Predicted effects of sequence substitutions in a nanobody against a bacterial integron gene cassette protein

The starting design is a nanobody of 115 residues, and its target is an integron gene cassette protein from Bacteria, possibly one domain of a longer protein. Every structure and every binding effect described here is a computed prediction; nothing has been measured in the laboratory. Residues are numbered sequentially along each chain as shown.

Target sequence: MAEGSDREISVDDSISVEPLDADKVQRIQTFLGLAGLQGAPSLSDAGIFYVRPHDGISLGSSRVESALQHLKTQYHQLRFELLSE

Starting design: QVQLQESGGGLVQAGGSLRLSCAVSGISSLPNYMYWYRQAPGKQRELVAIIDSRGRTDYADSAKGRFTISRDNTKNTVYLQMDNLKPEDTAVYYCNAPGWTTGYWGQGTQVTVSS

Here is the predicted structure of the unmutated complex.
């Protein structure tokens, strides 16, 4: 959660919708790869990032749950949706 | 080592078409997701199109209805068919894949659309 100057943070948190830039996408993808996951942002529904396991990785593992928790904490304006396939 | 080589760019008049190619080497098969990005002068690199291993596609609003991403898994090649081009499409176009090291960007291919 960002605090500090309320006029700047309020504008960013309440009304700003920034495109998902390549650097952010790459950082998310790097983290996903380390956790045995892969994904892609939705280009149709802003703010959604789809996540699925690589072949052979269990969806219910604690590694997958921990990775999603971290992503939700670090990128709280994005929604991470886990896909089974 | 995995390498990506973009090609097919050029100078074209507005309303024209170009077909970009991305040949991927150093692997036996393309990854599940393949991306096209573009970067116009003075702007951040932006995601334009996504394709998955089943051939499902997704497009940025600026590309919908004009661009078509496709893949040929037997040639480890990804394509971007760009139709009805506009001057705003002028950019260097890059392909990439998620889960690869963050340093793997190809040289890109320049697309210039004149009015």
């Amino acid at each position: 959660m960002a605090e500090g100057s309320d006029r700047e943070i309020s504008v960013d948190d309440s009304i700003s919708v920034e495109p998902l830039d390549a650097d952010k996408v790459q950082r998310i993808q790097t983290f996903l790869g380390l956790a045995g996951l892969q994904g892609a942002p939705s280009l149709s529904d802003a703010g959604i990032f789809y996540v699925r396991p690589h072949d052979g990785i269990s969806l219910g593992s604690s590694r997958v749950e921990s990775a999603l928790q971290h992503l939700k904490t670090q990128y709280h304006q994005l929604r991470f949706e886990l896909l089974s396939e | 080592q995995v390498q990506l080589q973009e090609s097919g760019g050029g100078l074209v008049q507005a309303g024209g078409s170009l077909r970009l190619s991305c040949a991927v080497s150093g692997i036996s098969s393309l990854p599940n997701y393949m991306y096209w990005y573009r970067q116009a002068p003075g702007k951040q690199r932006e995601l334009v199109a996504i394709i998955d291993s089943r051939g499902r596609t997704d497009y940025a609003d600026s590309a919908k209805g004009r661009f078509t991403i496709s893949r040929d898994n037997t040639k480890n090649t990804v394509y971007l068919q760009m139709d009805n081009l506009k001057p705003e499409d002028t950019a260097v176009y890059y392909c990439n894949a998620p889960g690869w090291t963050t340093g793997y960007w190809g040289q890109g291919t320049q697309v210039t659309v004149s009015s």

In its modelled pose, the starting design uses all three CDRs and part of its framework. In CDR1, Asn32 hydrogen-bonds to target Gln38, Tyr33 lies over target Gln38, Gly39 and Ala40 and hydrogen-bonds to target Arg52, and Tyr35 reaches target Val25, Gln29, Gly39 and Ala40. In CDR2, Ile50 rests against target Ala40, Pro41 and Leu43, Arg54 forms a salt bridge with target Glu85, and Asp58 hydrogen-bonds to target Ser44 and to the backbone of target Leu43. CDR3 contributes little beyond Pro98, which sits against target Gln29. Framework residues Tyr37, Arg45 and Trp105 touch target Ala22, while Leu47 meets target Pro41 and Leu43. This design is the first incumbent.

Binding is evaluated for D58S/Y59G/T102I, a set of three substitutions that is predicted to hurt binding. In the incumbent, Asp58 makes the hydrogen bonds to Ser44 and the Leu43 backbone, whereas Tyr59 and Thr102 have only marginal contact with target Leu43 and Gln26. The variant's own pose is not reliable enough to read new contacts from. Loss of the charged Asp58 side chain may contribute, but the three changes are not separated. The incumbent stays.

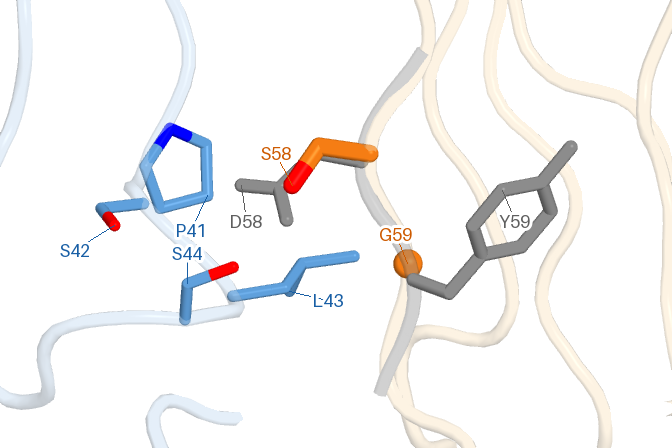
Close-up of D58S and Y59G, with the variant laid onto the earlier design's pose: old side chains in gray, new ones in orange, and target residues Pro41, Ser42, Leu43 and Ser44 in blue. In every panel, a dashed line is a polar contact in that particular model; some don't hold up in repeat predictions, and the text doesn't count them.

Predicted binding after Y59L is on par with that of the incumbent. Tyr59, in CDR2, only grazes target Leu43; Leu59 does much the same and also brushes Ser44. With so little contact in either case, the side chain here probably matters little. The incumbent is retained.

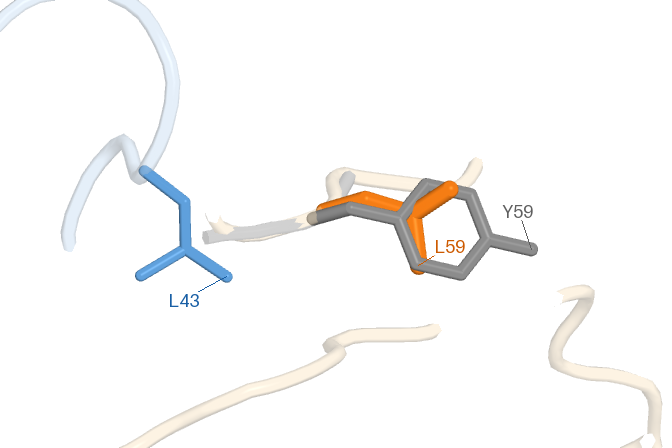
Close-up of Y59L beside target residue Leu43.

Computed for Y33S: much weaker binding to the target. Tyr33 is a central CDR1 residue, covering target Gln38, Gly39 and Ala40 and hydrogen-bonding to Arg52. No trustworthy pose emerges for the serine variant. Serine is small and has no aromatic ring, so it likely cannot replace that coverage. The design is not carried forward.

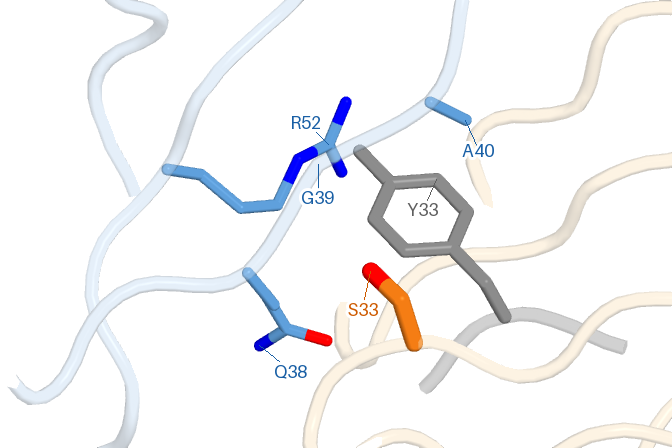
Close-up of Y33S, with target residues Gln38, Gly39, Ala40 and Arg52.

The Y33R/Y35G/Y59L variant's predicted grip on the target is far looser than before. Two CDR1 tyrosines are replaced: Tyr33, with the contacts just described, and Tyr35, which touches target Val25 and Ala40 and hydrogen-bonds to Gln29 and the Gly39 backbone. The new contacts cannot be read with confidence. Because Y59L alone is predicted to be neutral, the loss more likely involves the CDR1 changes, though their shares remain unknown. The incumbent stands.

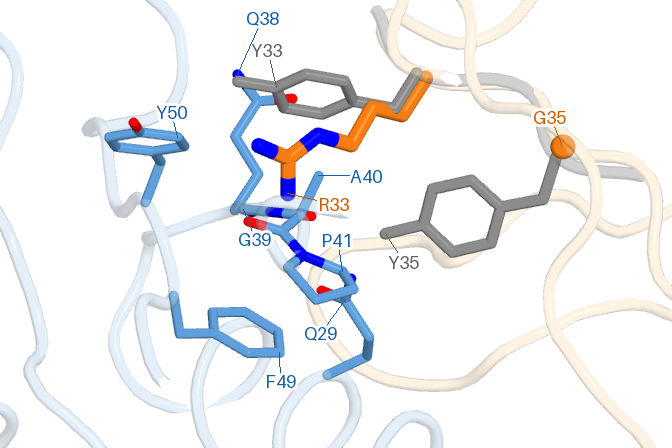
Close-up of Y33R and Y35G, with the variant laid onto the earlier design's pose and target residues Gln29, Gln38, Gly39, Ala40, Pro41, Phe49 and Tyr50 drawn.

With N32D/Y33M/I50R, the binder is predicted to hold the target much less firmly. The substitutions affect the Asn32 hydrogen bond to target Gln38, the broad Tyr33 contact, and Ile50, a CDR2 residue set against target Ala40, Pro41 and Leu43. The modelled pose is again too uncertain to show what replaces them. Placing a charged arginine where isoleucine meets a largely nonpolar patch is a plausible source of trouble, but the combination isolates no single cause. The incumbent does not change.

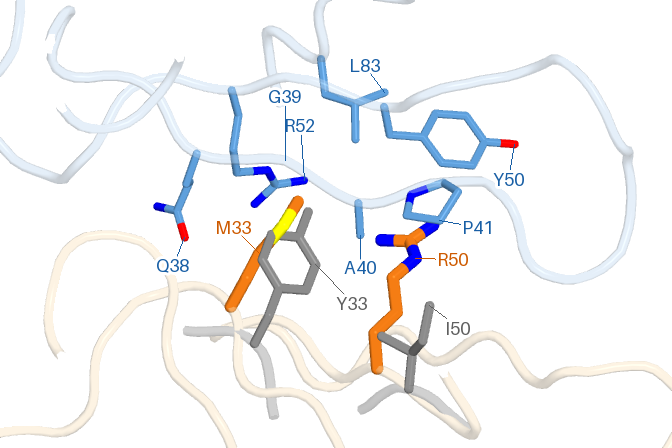
Close-up of Y33M and I50R, with target residues Gln38, Gly39, Ala40, Pro41, Tyr50, Arg52 and Leu83.

Binding is evaluated for N32T, which is predicted to help binding. Asn32 touches only target Gln38, through a hydrogen bond and direct packing. Thr32 keeps both interactions and adds a hydrogen bond to target Asp55. That additional polar contact probably accounts for at least part of the gain. N32T is carried forward, and the design containing it becomes the incumbent.

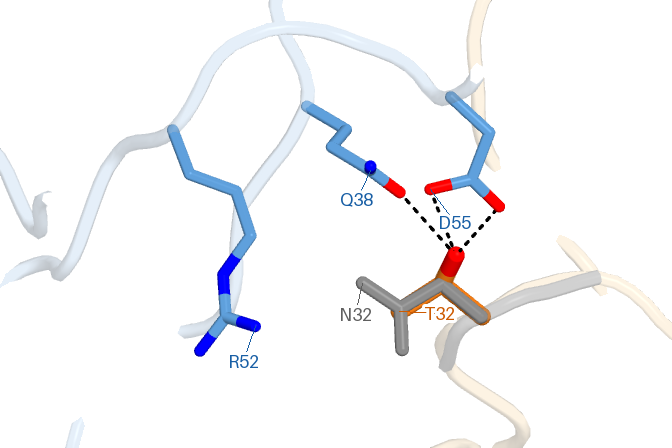
Close-up of N32T, with target residues Gln38, Arg52 and Asp55.

Predicted binding after T32D is worse than that of the incumbent. Asp32 still packs against and hydrogen-bonds to target Gln38, but the hydrogen bond to target Asp55 disappears, and two negative charges now lie near each other. Repulsion between them is a likely reason for the loss. Thr32 is kept.

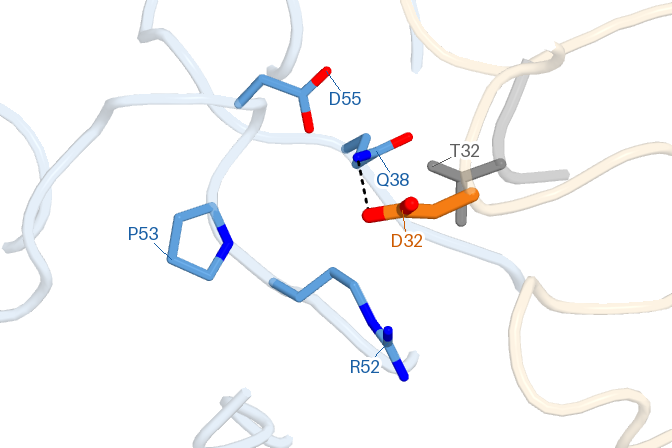
Close-up of T32D, with target residues Gln38, Arg52, Pro53 and Asp55.

Computed for N96G: weaker binding to the target. Asn96 lies in CDR3 and has no lasting contact with the target in the incumbent, and the glycine variant yields no dependable pose. The contacts therefore do not explain this result. The incumbent stays.

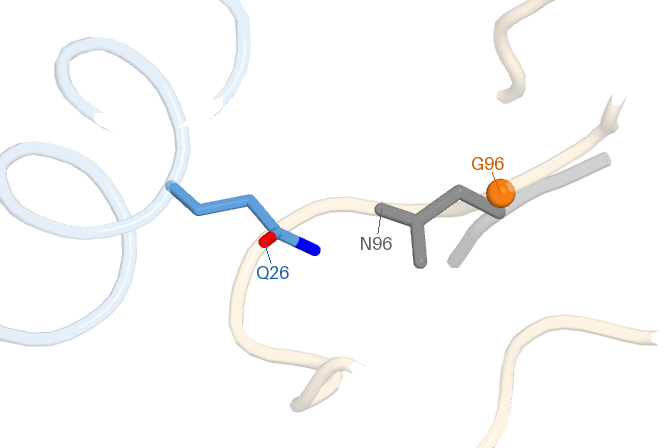
Close-up of N96G, with target residue Gln26.

The Y33W variant's predicted grip on the target is looser than before. In the incumbent, Tyr33 packs against target Gln38, Gly39, Ala40 and Arg52 and also hydrogen-bonds to Arg52. Tryptophan is aromatic too, but it is larger and lacks the hydroxyl group, so an aromatic ring alone does not seem to be enough. The variant's contacts are not confidently placed, which leaves the exact cause open. Tyr33 remains.

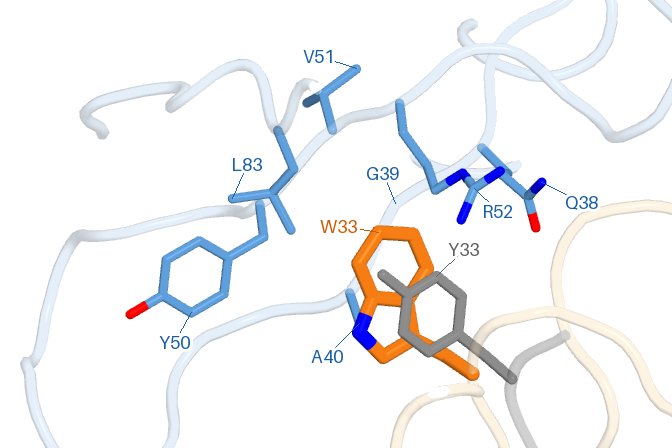
Close-up of Y33W, with target residues Gln38, Gly39, Ala40, Tyr50, Val51, Arg52 and Leu83.

With D58E, the binder is predicted to hold the target much less firmly. Asp58 hydrogen-bonds to Ser44 and to the backbones of Leu43 and Ser44, all on the target, and packs against both residues. Glutamate has the same charge but a longer side chain, so length as well as charge probably matters at this position. No firm pose is available to show where Glu58 goes. The substitution is dropped.

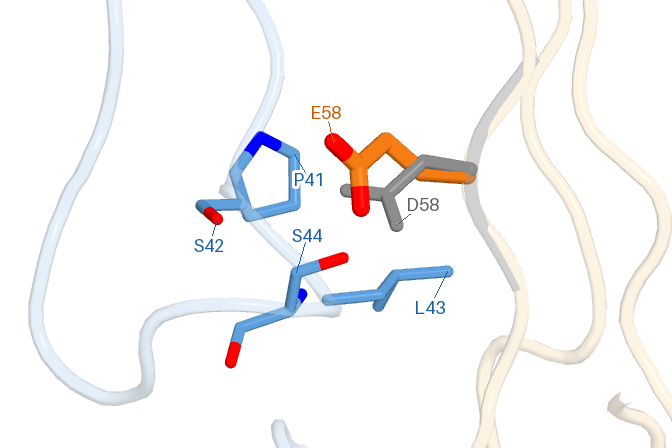
Close-up of D58E, with the variant laid onto the earlier design's pose and target residues Pro41, Ser42, Leu43 and Ser44 drawn.

Binding is evaluated for I50V, which is predicted to hurt binding severely. Ile50 packs against target Ala40, Pro41 and Leu43. Valine is also hydrophobic but smaller, so it may fill this patch less completely. The modelled pose is uncertain, and so large a drop from so modest a change is not fully explained. Ile50 stays.

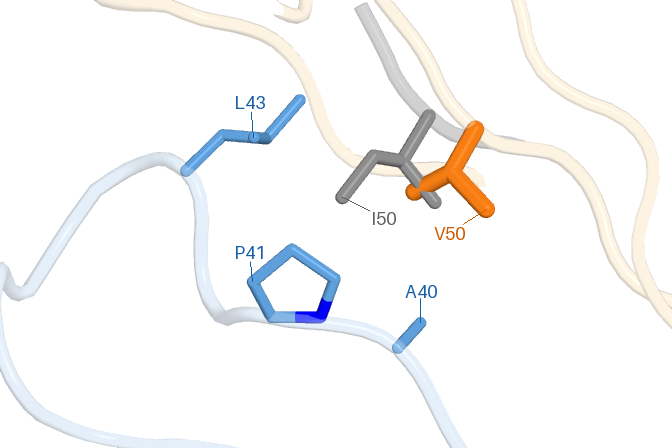
Close-up of I50V, with target residues Ala40, Pro41 and Leu43.

Predicted binding after P98F is far better than that of the incumbent. Pro98 touches only target Gln29, whereas Phe98 spreads over target Gln26, Gln29 and Thr30. Neighbouring CDR3 residues also engage: Trp100 packs against target Gly36, and Thr101 packs against Gly33 while its backbone hydrogen-bonds to Thr30. The larger aromatic side chain likely gives CDR3 a broader hold on this helical surface. P98F joins N32T in the new incumbent.

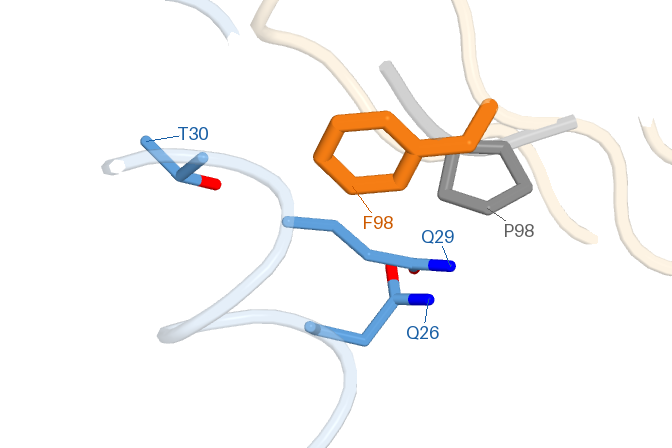
Close-up of P98F, with target residues Gln26, Gln29 and Thr30.

Computed for G103H: weaker binding to the target. Gly103 barely reaches target Gln26, while His103 packs against Gln26 and Gln29 and hydrogen-bonds to Gln29. Other contacts are lost, however: Phe98 on Gln26, the Thr101 backbone hydrogen bond to Thr30, and framework Trp105 on Ala22. The bulkier side chain may gain its own contacts at its neighbours' expense. Gly103 is retained.

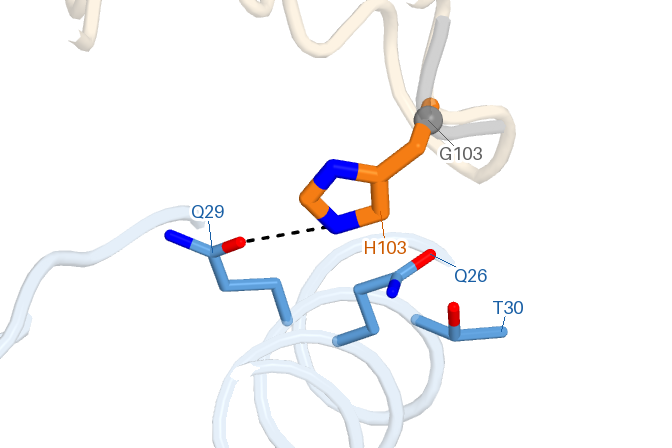
Close-up of G103H, with target residues Gln26, Gln29 and Thr30.

The Y33M/T101K/G103S variant's predicted grip on the target is far looser than before. Met33 only skims target Gln38, Ala40 and Arg52, without tyrosine's hydrogen bond to Arg52. Lys101 keeps a contact with target Leu34 but loses Gly33 and the backbone hydrogen bond to Thr30, while Ser103 gains a hydrogen bond to Gln26. Elsewhere, Thr32 loses its hydrogen bond to Gln38, Ile50 its contact with Pro41, and Trp105 its contact with Ala22. The thinner contact at position 33 is a likely contributor, but the changes are not isolated. The incumbent holds.

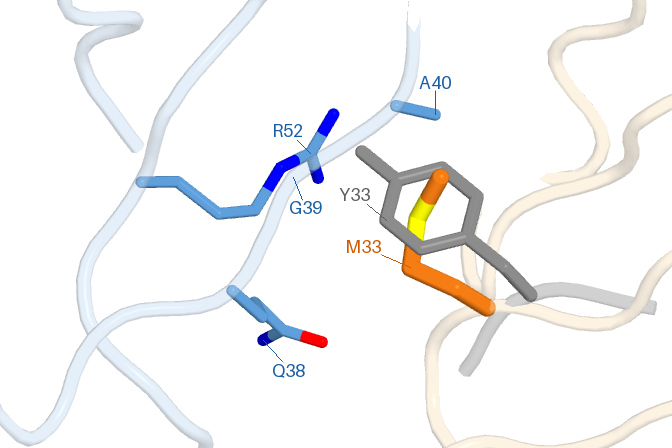
Close-up of Y33M, with target residues Gln38, Gly39, Ala40 and Arg52.

With T102P, the binder is predicted to hold the target much less firmly. Thr102 has no lasting target contact, and Pro102 merely grazes Thr30. The visible losses are next door, where Trp100 leaves target Gly36 and Thr101 gives up both its packing on Gly33 and its backbone hydrogen bond to Thr30. Proline is rigid, so it may disturb the shape of the loop. Thr102 stays.

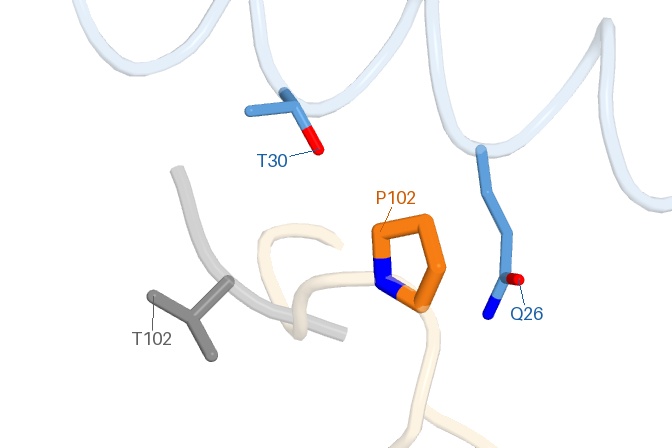
Close-up of T102P, with the old binder laid onto the new pose and target residues Gln26 and Thr30 drawn.

Binding is evaluated for Y59L, now in the incumbent carrying N32T and P98F, and it is predicted neither to help nor to hurt binding. Tyr59 lightly touches target Leu43 and Ser44, and Leu59 touches only Leu43. Tyr33 no longer packs against Arg52, nor Trp100 against Gly36, yet the prediction barely moves. The side chain at position 59 again appears to matter little. The incumbent remains.

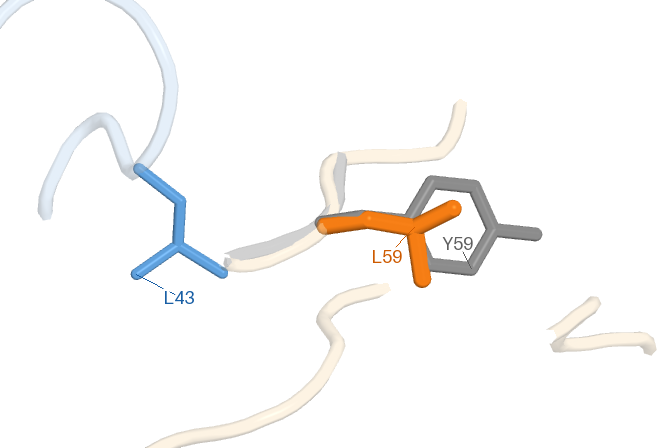
Close-up of Y59L in the later incumbent, with target residue Leu43.

Predicted binding after T32D/I50W/G99Y is better than that of the incumbent. Trp50 packs against target Ala40, Leu43 and Tyr50 and hydrogen-bonds to the Pro41 backbone. Asp32 keeps its contacts with Gln38 but sits near the like-charged Asp55, and Tyr99 has no steady target contact. Tyr35 gains packing on Gln29 and Ser53 a hydrogen bond to Arg52, while the Thr101 backbone hydrogen bond to Thr30 and the Trp105 contact with Ala22 are lost. The broad aromatic surface of Trp50 is a plausible contributor, but no variant isolates it. All three substitutions are carried forward.

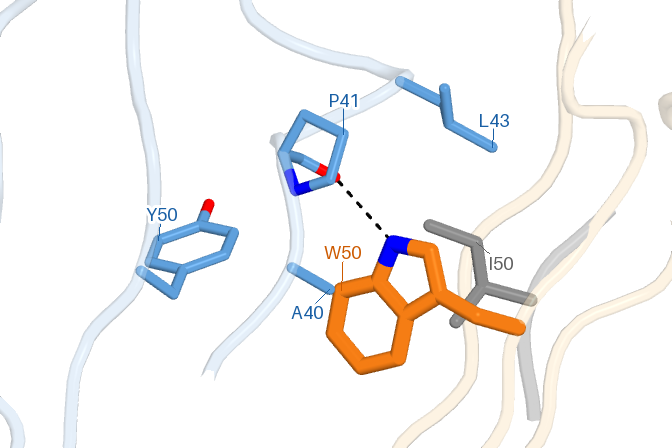
Close-up of I50W, with target residues Ala40, Pro41, Leu43 and Tyr50.

This last design is the overall best, and its binding is predicted to be far better than that of the starting design. It differs from the start by N32D, I50W, P98F and G99Y.

Final design: QVQLQESGGGLVQAGGSLRLSCAVSGISSLPDYMYWYRQAPGKQRELVAWIDSRGRTDYADSAKGRFTISRDNTKNTVYLQMDNLKPEDTAVYYCNAFYWTTGYWGQGTQVTVSS

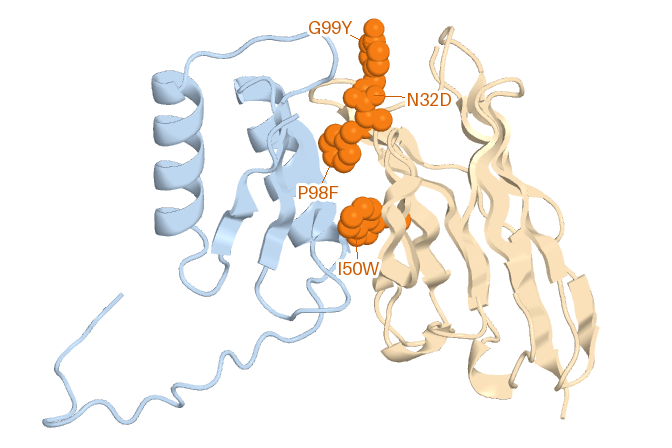
The whole final complex, with the target in pale blue, the binder in pale orange, and the side chains that differ from the start shown as orange spheres.

Taken together, the predictions favor a binder that covers target Gln38 to Leu43 with CDR1 and CDR2 and reaches the helical surface around Gln26, Gln29 and Thr30 with CDR3. Position 33 calls for tyrosine: serine and tryptophan each lower predicted binding on their own, and the sets containing arginine or methionine fare badly too. Position 58 calls for aspartate, since glutamate alone is much worse and the set containing serine is also worse. Position 50 appears to need a sizeable hydrophobic side chain; valine is much worse, the set with arginine fails badly, and tryptophan appears in a set that improves.

At position 98, a large aromatic side chain is strongly favored over proline. Position 32 should keep its polar contact with Gln38. Threonine beats asparagine there, while aspartate is worse alone but tolerated within the final set, so its charge near Asp55 remains a doubtful feature. Position 59 accepts tyrosine or leucine. Elsewhere in CDR3, the predictions advise against proline at 102, histidine at 103 and glycine at 96, even where the original residue hardly touches the target. Tyr35 and the Arg54 salt bridge to Glu85 look worth preserving, although Tyr35 is tested only alongside other changes and Arg54 not at all.